The target is the CS domain of the putative ATP-dependent RNA helicase TDRD12 from Bombyx mori.

Target sequence: LSKPKICWSQNKNTVKLKILIAGIEDYKLKIEDRAVAFSANHCDVEYGFKLELYGVVDVNKSRHSNKGQYVLVTMTKLMCRNWLALT

Starting minibinder: QKYKIKIIKQKVLFKDGAYYFRVRARVIDEKRKSPEPIDNQMEMEPGQSVKEARKESKRLLQSLLND

The predicted pose of the binder on its target:
């Protein structure tokens, strides 16, 4: 199971995770209170990971979309403060 | 749209055999004097200099702000 490269950014209210797989057609992504899980088959490679997040997110205000060059995951923090790390 | 981005803090991190570049930046807006900062972290490429990593960090923040 291959782990894609990721980068992440934040402000006090939001964490954004970029999953750096270009040209993906289908993927599965699940956002939980304190976890994010990703999986996809792309070009005969099976990708996946599960992250236990540093803080708690509001699942109902979190979303994801395919931007072509990456999958963007936008998560709204439950507590508006900077995280020390992603996980 | 192109934003003016100032890096106010930067740090190189090593974790699990890879180097990461973390920045804290402010988006300069002439109408606001103390904008809330934004953090970004990326994995560094082999041989990437700090100068190159700063430039890439700004590019990633530009992309994020236009998403």
């Amino acid at each position: 199971l291959s782990k894609p490269k990721i980068c992440w950014s934040q402000n006090k209210n939001t964490v954004k995770l970029k999953i750096l797989i270009a040209g993906i057609e289908d993927y599965k992504l699940k956002i939980e209170d304190r976890a994010v899980a990703f999986s996809a088959n792309h070009c005969d490679v099976e990708y996946g990971f599960k992250l236990e997040l540093y803080g708690v997110v509001d699942v109902n205000k979190s979303r994801h979309s395919n931007k072509g060059q990456y999958v963007l995951v936008t998560m709204t923090k439950l507590m508006c403060r900077n995280w020390l790390a992603l996980t | 749209q192109k934003y003016k981005i100032k890096i106010i803090k930067q740090k190189v991190l090593f974790k699990d055999g890879a180097y990461y570049f973390r920045v804290r930046a402010r988006v300069i807006d002439e109408k606001r004097k103390s904008p809330e900062p934004i953090d970004n972290q990326m994995e560094m490429e082999p041989g990437q200099s700090v100068k190159e990593a700063r430039k890439e960090s700004k590019r990633l923040l530009q992309s994020l702000l236009n998403d």

Nothing here is measured: the structures and the effects on binding are all computational predictions.

Round 1 makes the swap N40I in the binder, and against the starting design it loses on predicted affinity. Position 40 lies on the binder's third strand, where asparagine and isoleucine both rest against target S9. Binder E36 even gains a salt bridge to target K12, so the contacts don't explain the loss. The starting design remains the template, meaning the best design so far, on which each new swap is made.

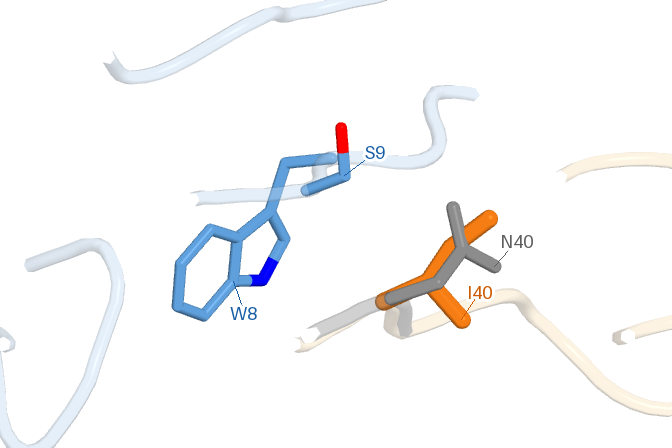
N40I beside target W8 and S9, with the old side chain gray, the new one orange and target residues blue. The close-ups each come from a single predicted structure, whose polar contacts are dashed; the description keeps to bonds found in a majority of the models.

In round 2, the binder bearing L64D is predicted to stick to the target better than the template. The leucine, on the binder's helix, simply leans on target K16. Aspartate forms a hydrogen bond to target S9, a backbone hydrogen bond to K16 and a salt bridge with K18. An acid plausibly suits this lysine-flanked spot by engaging polar groups that leucine leaves unused. D64 goes into the template.

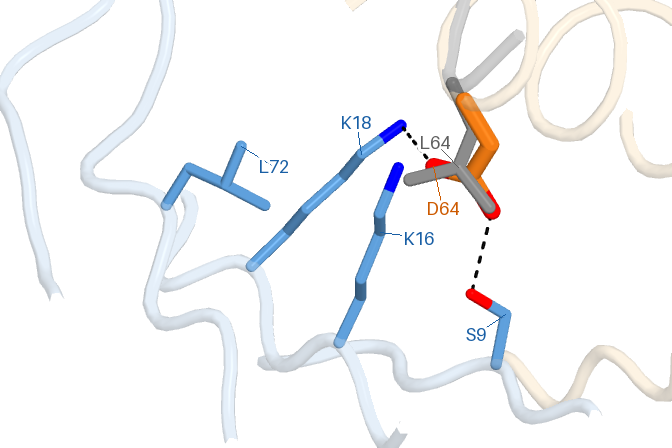
L64D with target S9, K16, K18 and L72.

With E36Y in round 3, the binder is expected to bind far less tightly. The glutamate sits in a loop against target K12, whereas tyrosine finds no lasting partner. Elsewhere, binder R22 loses its hydrogen bond to the backbone of target W83, binder S63 loses one to target K18, and binder D67 comes off target L72. Removing an acid beside a lysine probably hurts, and the bulky ring may also shift how the binder sits.

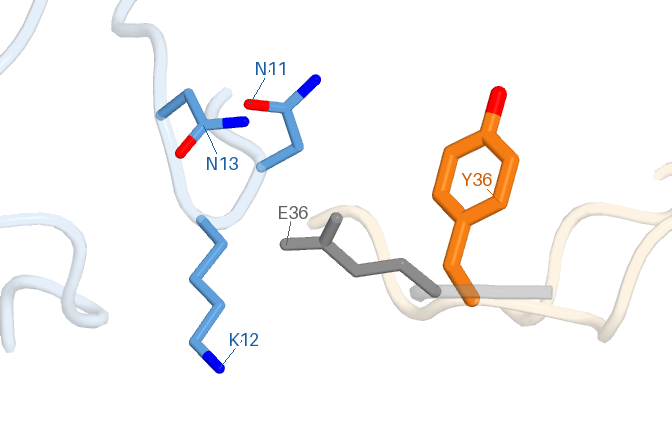
E36Y near target N11, K12 and N13.

Round 4 pairs I38Y with D64F, and predicted binding goes up. On the third strand, isoleucine only grazes target Q10, while tyrosine lies against target N11 and hydrogen-bonds to it. On the helix, phenylalanine gives up the aspartate's bonds to target S9 and K18, keeps the backbone hydrogen bond to K16, and spreads across C7, W8, S9, K16, L17 and K18. Lysines have long hydrocarbon stems, which may be why this patch accepts a ring as well as an acid.

Binder D67 takes over the salt bridge with target K18, and binder D39 adds a backbone hydrogen bond to target S9, although binder N40 slips off that serine. The credit can't be divided between the swaps, and both join the template.

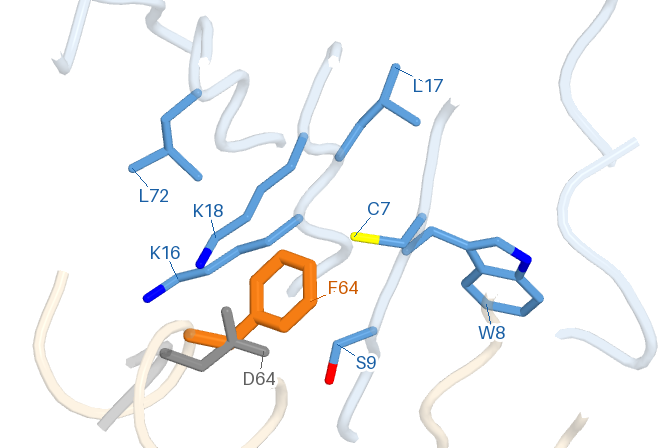
D64F with target C7, W8, S9, K16, L17, K18 and L72.

Round 5 brings D39Y and F64K, and computed binding worsens sharply. In the template, binder D39 on the third strand pairs backbone to backbone with target Q10 and makes a further hydrogen bond to it, while binder F64 covers the neighboring target strands. The variant has no reliable binding pose, so its contacts can't be read. A lysine placed beside target K16 and K18 could be repelled, but either swap might be responsible.

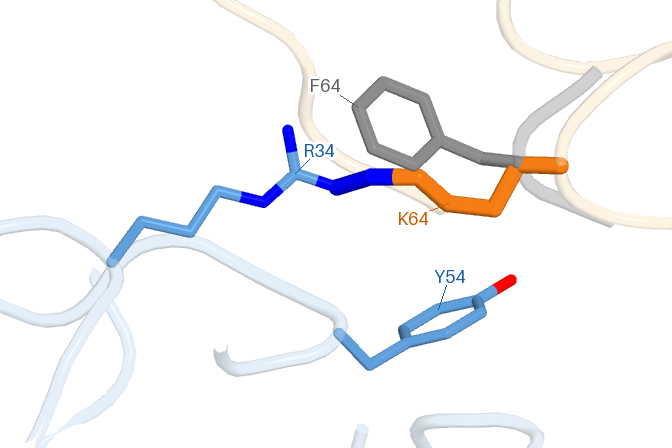
F64K, with the old binder laid onto the new pose and target R34 and Y54 drawn.

In round 6, the E36D variant roughly ties with the template on predicted affinity. In this template the loop glutamate only brushes target N11 and K12, and the shorter aspartate settles against K12. Binder R22 leaves target W8 and binder E45 loses its salt bridge to target K5, at no clear net cost. Set beside E36Y, this suggests the loop accommodates an acid of either length more easily than a ring. The template keeps E36.

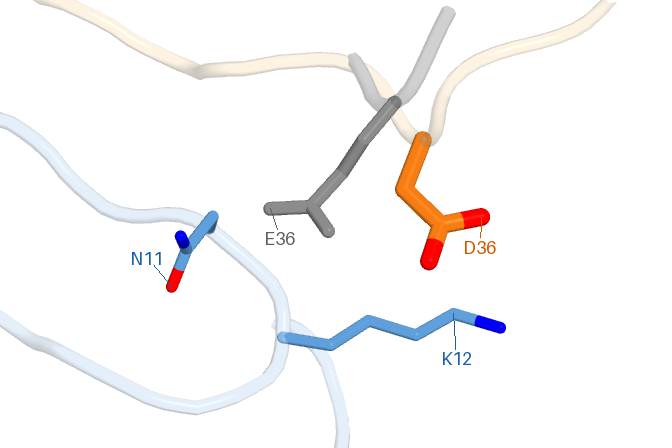
E36D next to target N11 and K12.

Round 7 tries D39Y alone, and this binder is predicted to stick far worse than the template. Tyrosine keeps the backbone hydrogen bonds to target S9 and Q10, but trades the aspartate's additional bond to Q10 for packing and a hydrogen bond with target N82. Binder R22 also comes off target W8. The strand pairing survives, so the aspartate side chain itself seems to matter. This swap is enough for a large loss without F64K, though here the binder still has a defined pose.

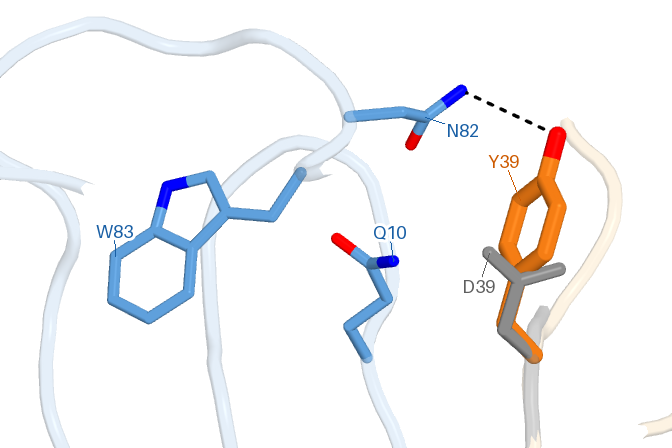
D39Y among target Q10, N82 and W83.

With E43W in round 8, the binder is expected to bind slightly less tightly. The third-strand glutamate touches target K5, and tryptophan extends that contact to I6 and L20. Binder K15 gains a hydrogen bond to target T87, while binder S63 loses one to target Y70. The extra surface covered may not quite repay the loss of a negative charge beside a lysine, and E43 stays.

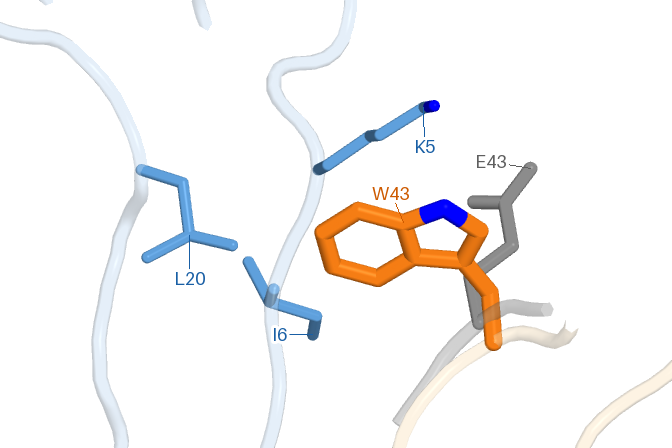
E43W with target K5, I6 and L20.

Round 9 is Y38D, and modelled binding goes down. The tyrosine's packing and hydrogen bond with target N11 give way to glancing contact with Q10 and N11. Smaller contacts come and go elsewhere, but the simplest reading is that aspartate is too short to do the ring's job. Since this swap comes alone, it supports a contribution from binder Y38 in its own right.

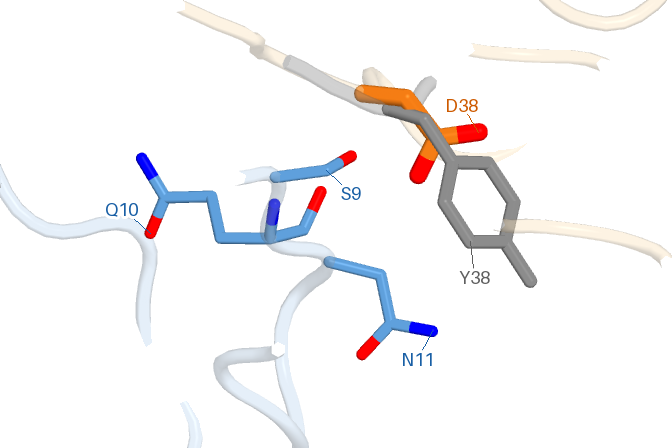
Y38D alongside target S9, Q10 and N11.

For Y38N with F64Y in round 10, the prediction is that binding worsens greatly. Asparagine at 38, like aspartate, hardly reaches target Q10 and N11. Tyrosine at 64 covers much of the phenylalanine's patch and hydrogen-bonds to the backbone of target C7 and W8, but exchanges packing on C7 and L17 for L72. The salt bridge from binder D67 to target K18 is among the other losses. The hydroxyl may nudge the ring out of place, though its effect can't be separated from the loss of Y38.

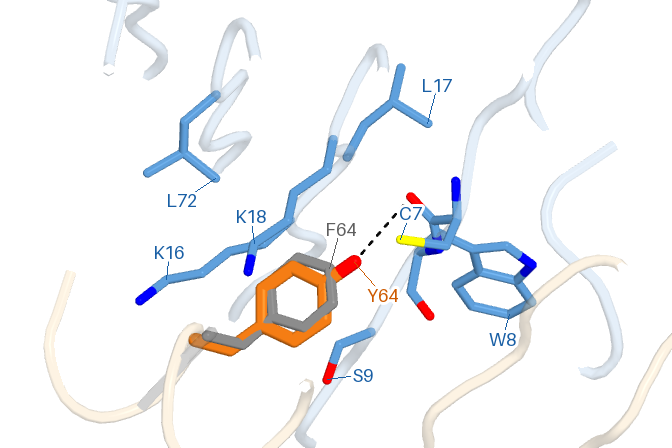
F64Y with target C7, W8, S9, K16, L17, K18 and L72.

Against the template, the L60K variant of round 11 loses on computed affinity. Both side chains reach from the helix to target C7, but the variant lacks the salt bridge from binder E45 to target K5 and the hydrogen bond from binder S63 to target Y70. Leucine is probably the better neighbor for a nonpolar cysteine, and added positive charge may be unwelcome on a target face already rich in lysines.

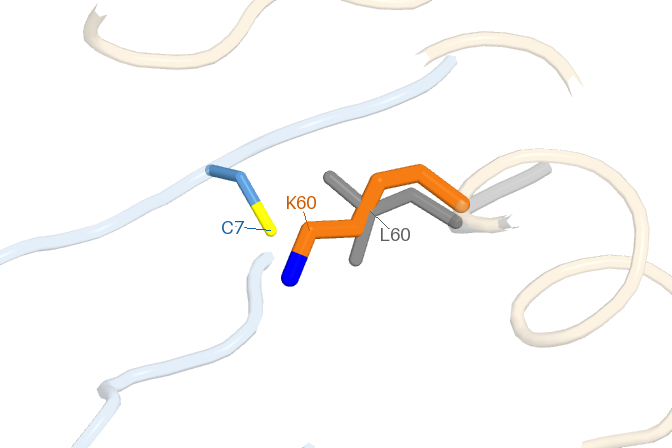
L60K beside target C7.

In round 12, the binder bearing F64S and D67W is predicted to hold the target far more weakly than the template does. Serine replaces the ring's broad footprint with just a hydrogen bond to target K18. At the binder's C-terminus, tryptophan lies against target K16 and L72 but forfeits the aspartate's salt bridge to K18 and hydrogen bond to Y70. Lost packing and lost charge pairing could both contribute, and neither swap is kept.

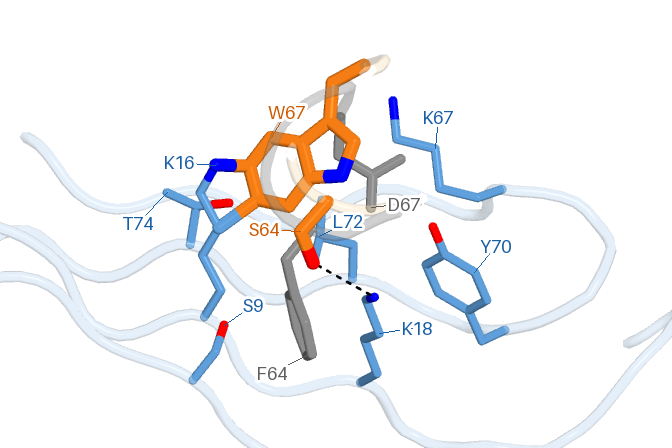
F64S and D67W with target S9, K16, K18, K67, Y70, L72 and T74.

With R24L and E43Q in round 13, expect the binder to bind less tightly. Binder R24, on the second strand, only skims target N82, and leucine makes no steady contact. Glutamine at 43 keeps little of the glutamate's contact with target K5. As with E43W, the result fits a preference for an acid there, although R24L may share the blame.

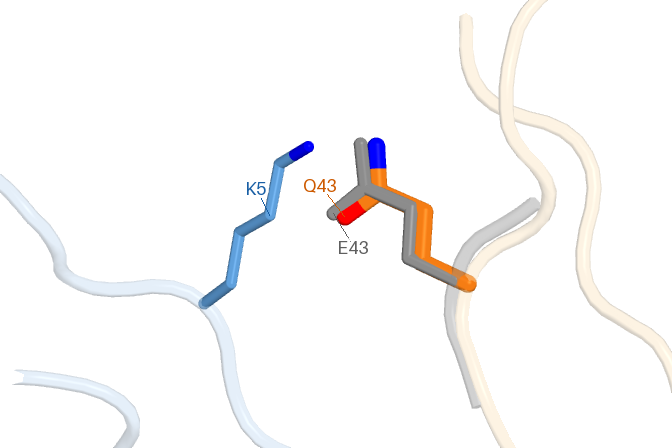
E43Q next to target K5.

Round 14 combines D39N and F64D, and predicted binding drops steeply. No dependable pose emerges, so there is nothing to compare with the template's bonds to target Q10 or its aromatic packing. Aspartate at 64 beats leucine in round 2, but here it replaces phenylalanine and comes with a second change. An earlier gain need not carry over to a different template.

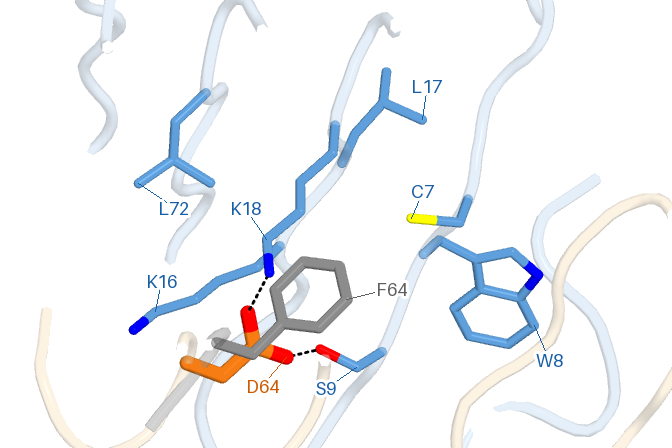
F64D with target C7, W8, S9, K16, L17, K18 and L72.

Round 15 puts D39N together with E45Y, and modelled binding worsens by a wide margin. Asparagine behaves much like tyrosine at 39, keeping the backbone bonds but exchanging the additional hydrogen bond to target Q10 for one to N82. In the loop after the third strand, tyrosine at 45 loses the salt bridge to target K5 and finds no stable replacement, and binder E43 leaves that lysine too. Removing both acids is a likely cause, with the share of each unknown.

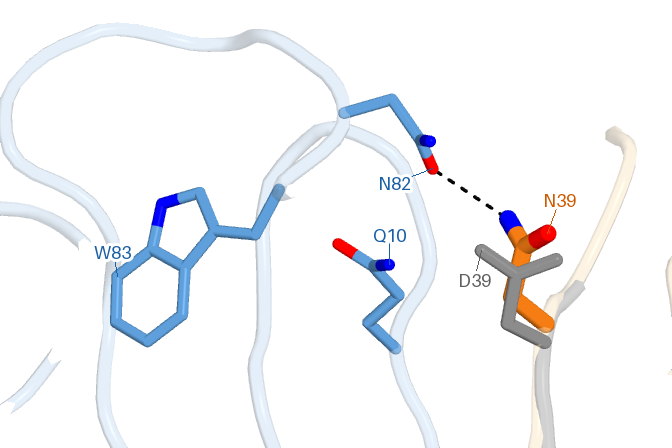
D39N among target Q10, N82 and W83.

In round 16, the N40V variant wins narrowly over the template on predicted affinity. Asparagine makes only faint contact with target W8 and S9, while valine sits against S9. The hydrogen bond from binder S63 to target Y70 is lost. Valine favors strands, but so does isoleucine, which loses in round 1, so the difference may lie in valine's smaller size or in the changed residues at 38 and 64. V40 is kept.

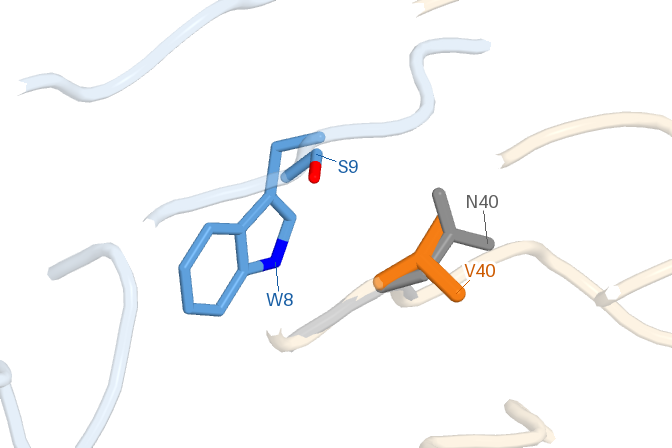
N40V beside target W8 and S9.

The best design overall carries I38Y, N40V and L64F relative to the start. It is predicted to bind far better than the starting design, with a confidently modelled interface.

Final sequence: QKYKIKIIKQKVLFKDGAYYFRVRARVIDEKRKSPEPYDVQMEMEPGQSVKEARKESKRLLQSFLND

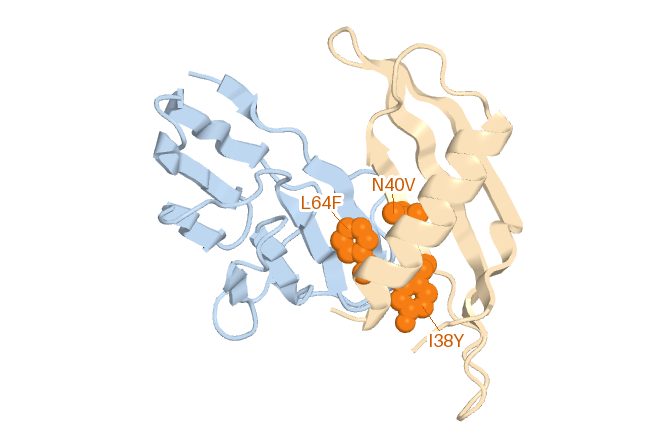
The whole final complex, with the target pale blue, the binder pale orange and the side chains that differ from the start as orange spheres.

The predictions favor a binder whose third strand pairs with the target's, through backbone hydrogen bonds from binder D39 to target Q10 and from binder Q41 to target W8. Along that strand they prefer aspartate at 39, a tyrosine at 38 that reaches target N11 and, slightly, valine at 40. On the helix they favor leucine at 60 against target C7 and phenylalanine at 64 across the target strands bearing W8 and K18, though that ring is never tested as a lone swap.

Around this core, the favored design sets acids beside the target's lysines: binder E36 (or aspartate) by K12, binder E43 and E45 by K5, and binder D67 by K18. The evidence for 45 and 67 comes only from paired swaps. Binder R22, never varied, bonds to the backbone of target W83 and L84. The predictions argue against trading those acids for aromatics or amides, putting lysine on the helix's contact face, and shrinking the rings at 38 and 64 to small polar side chains.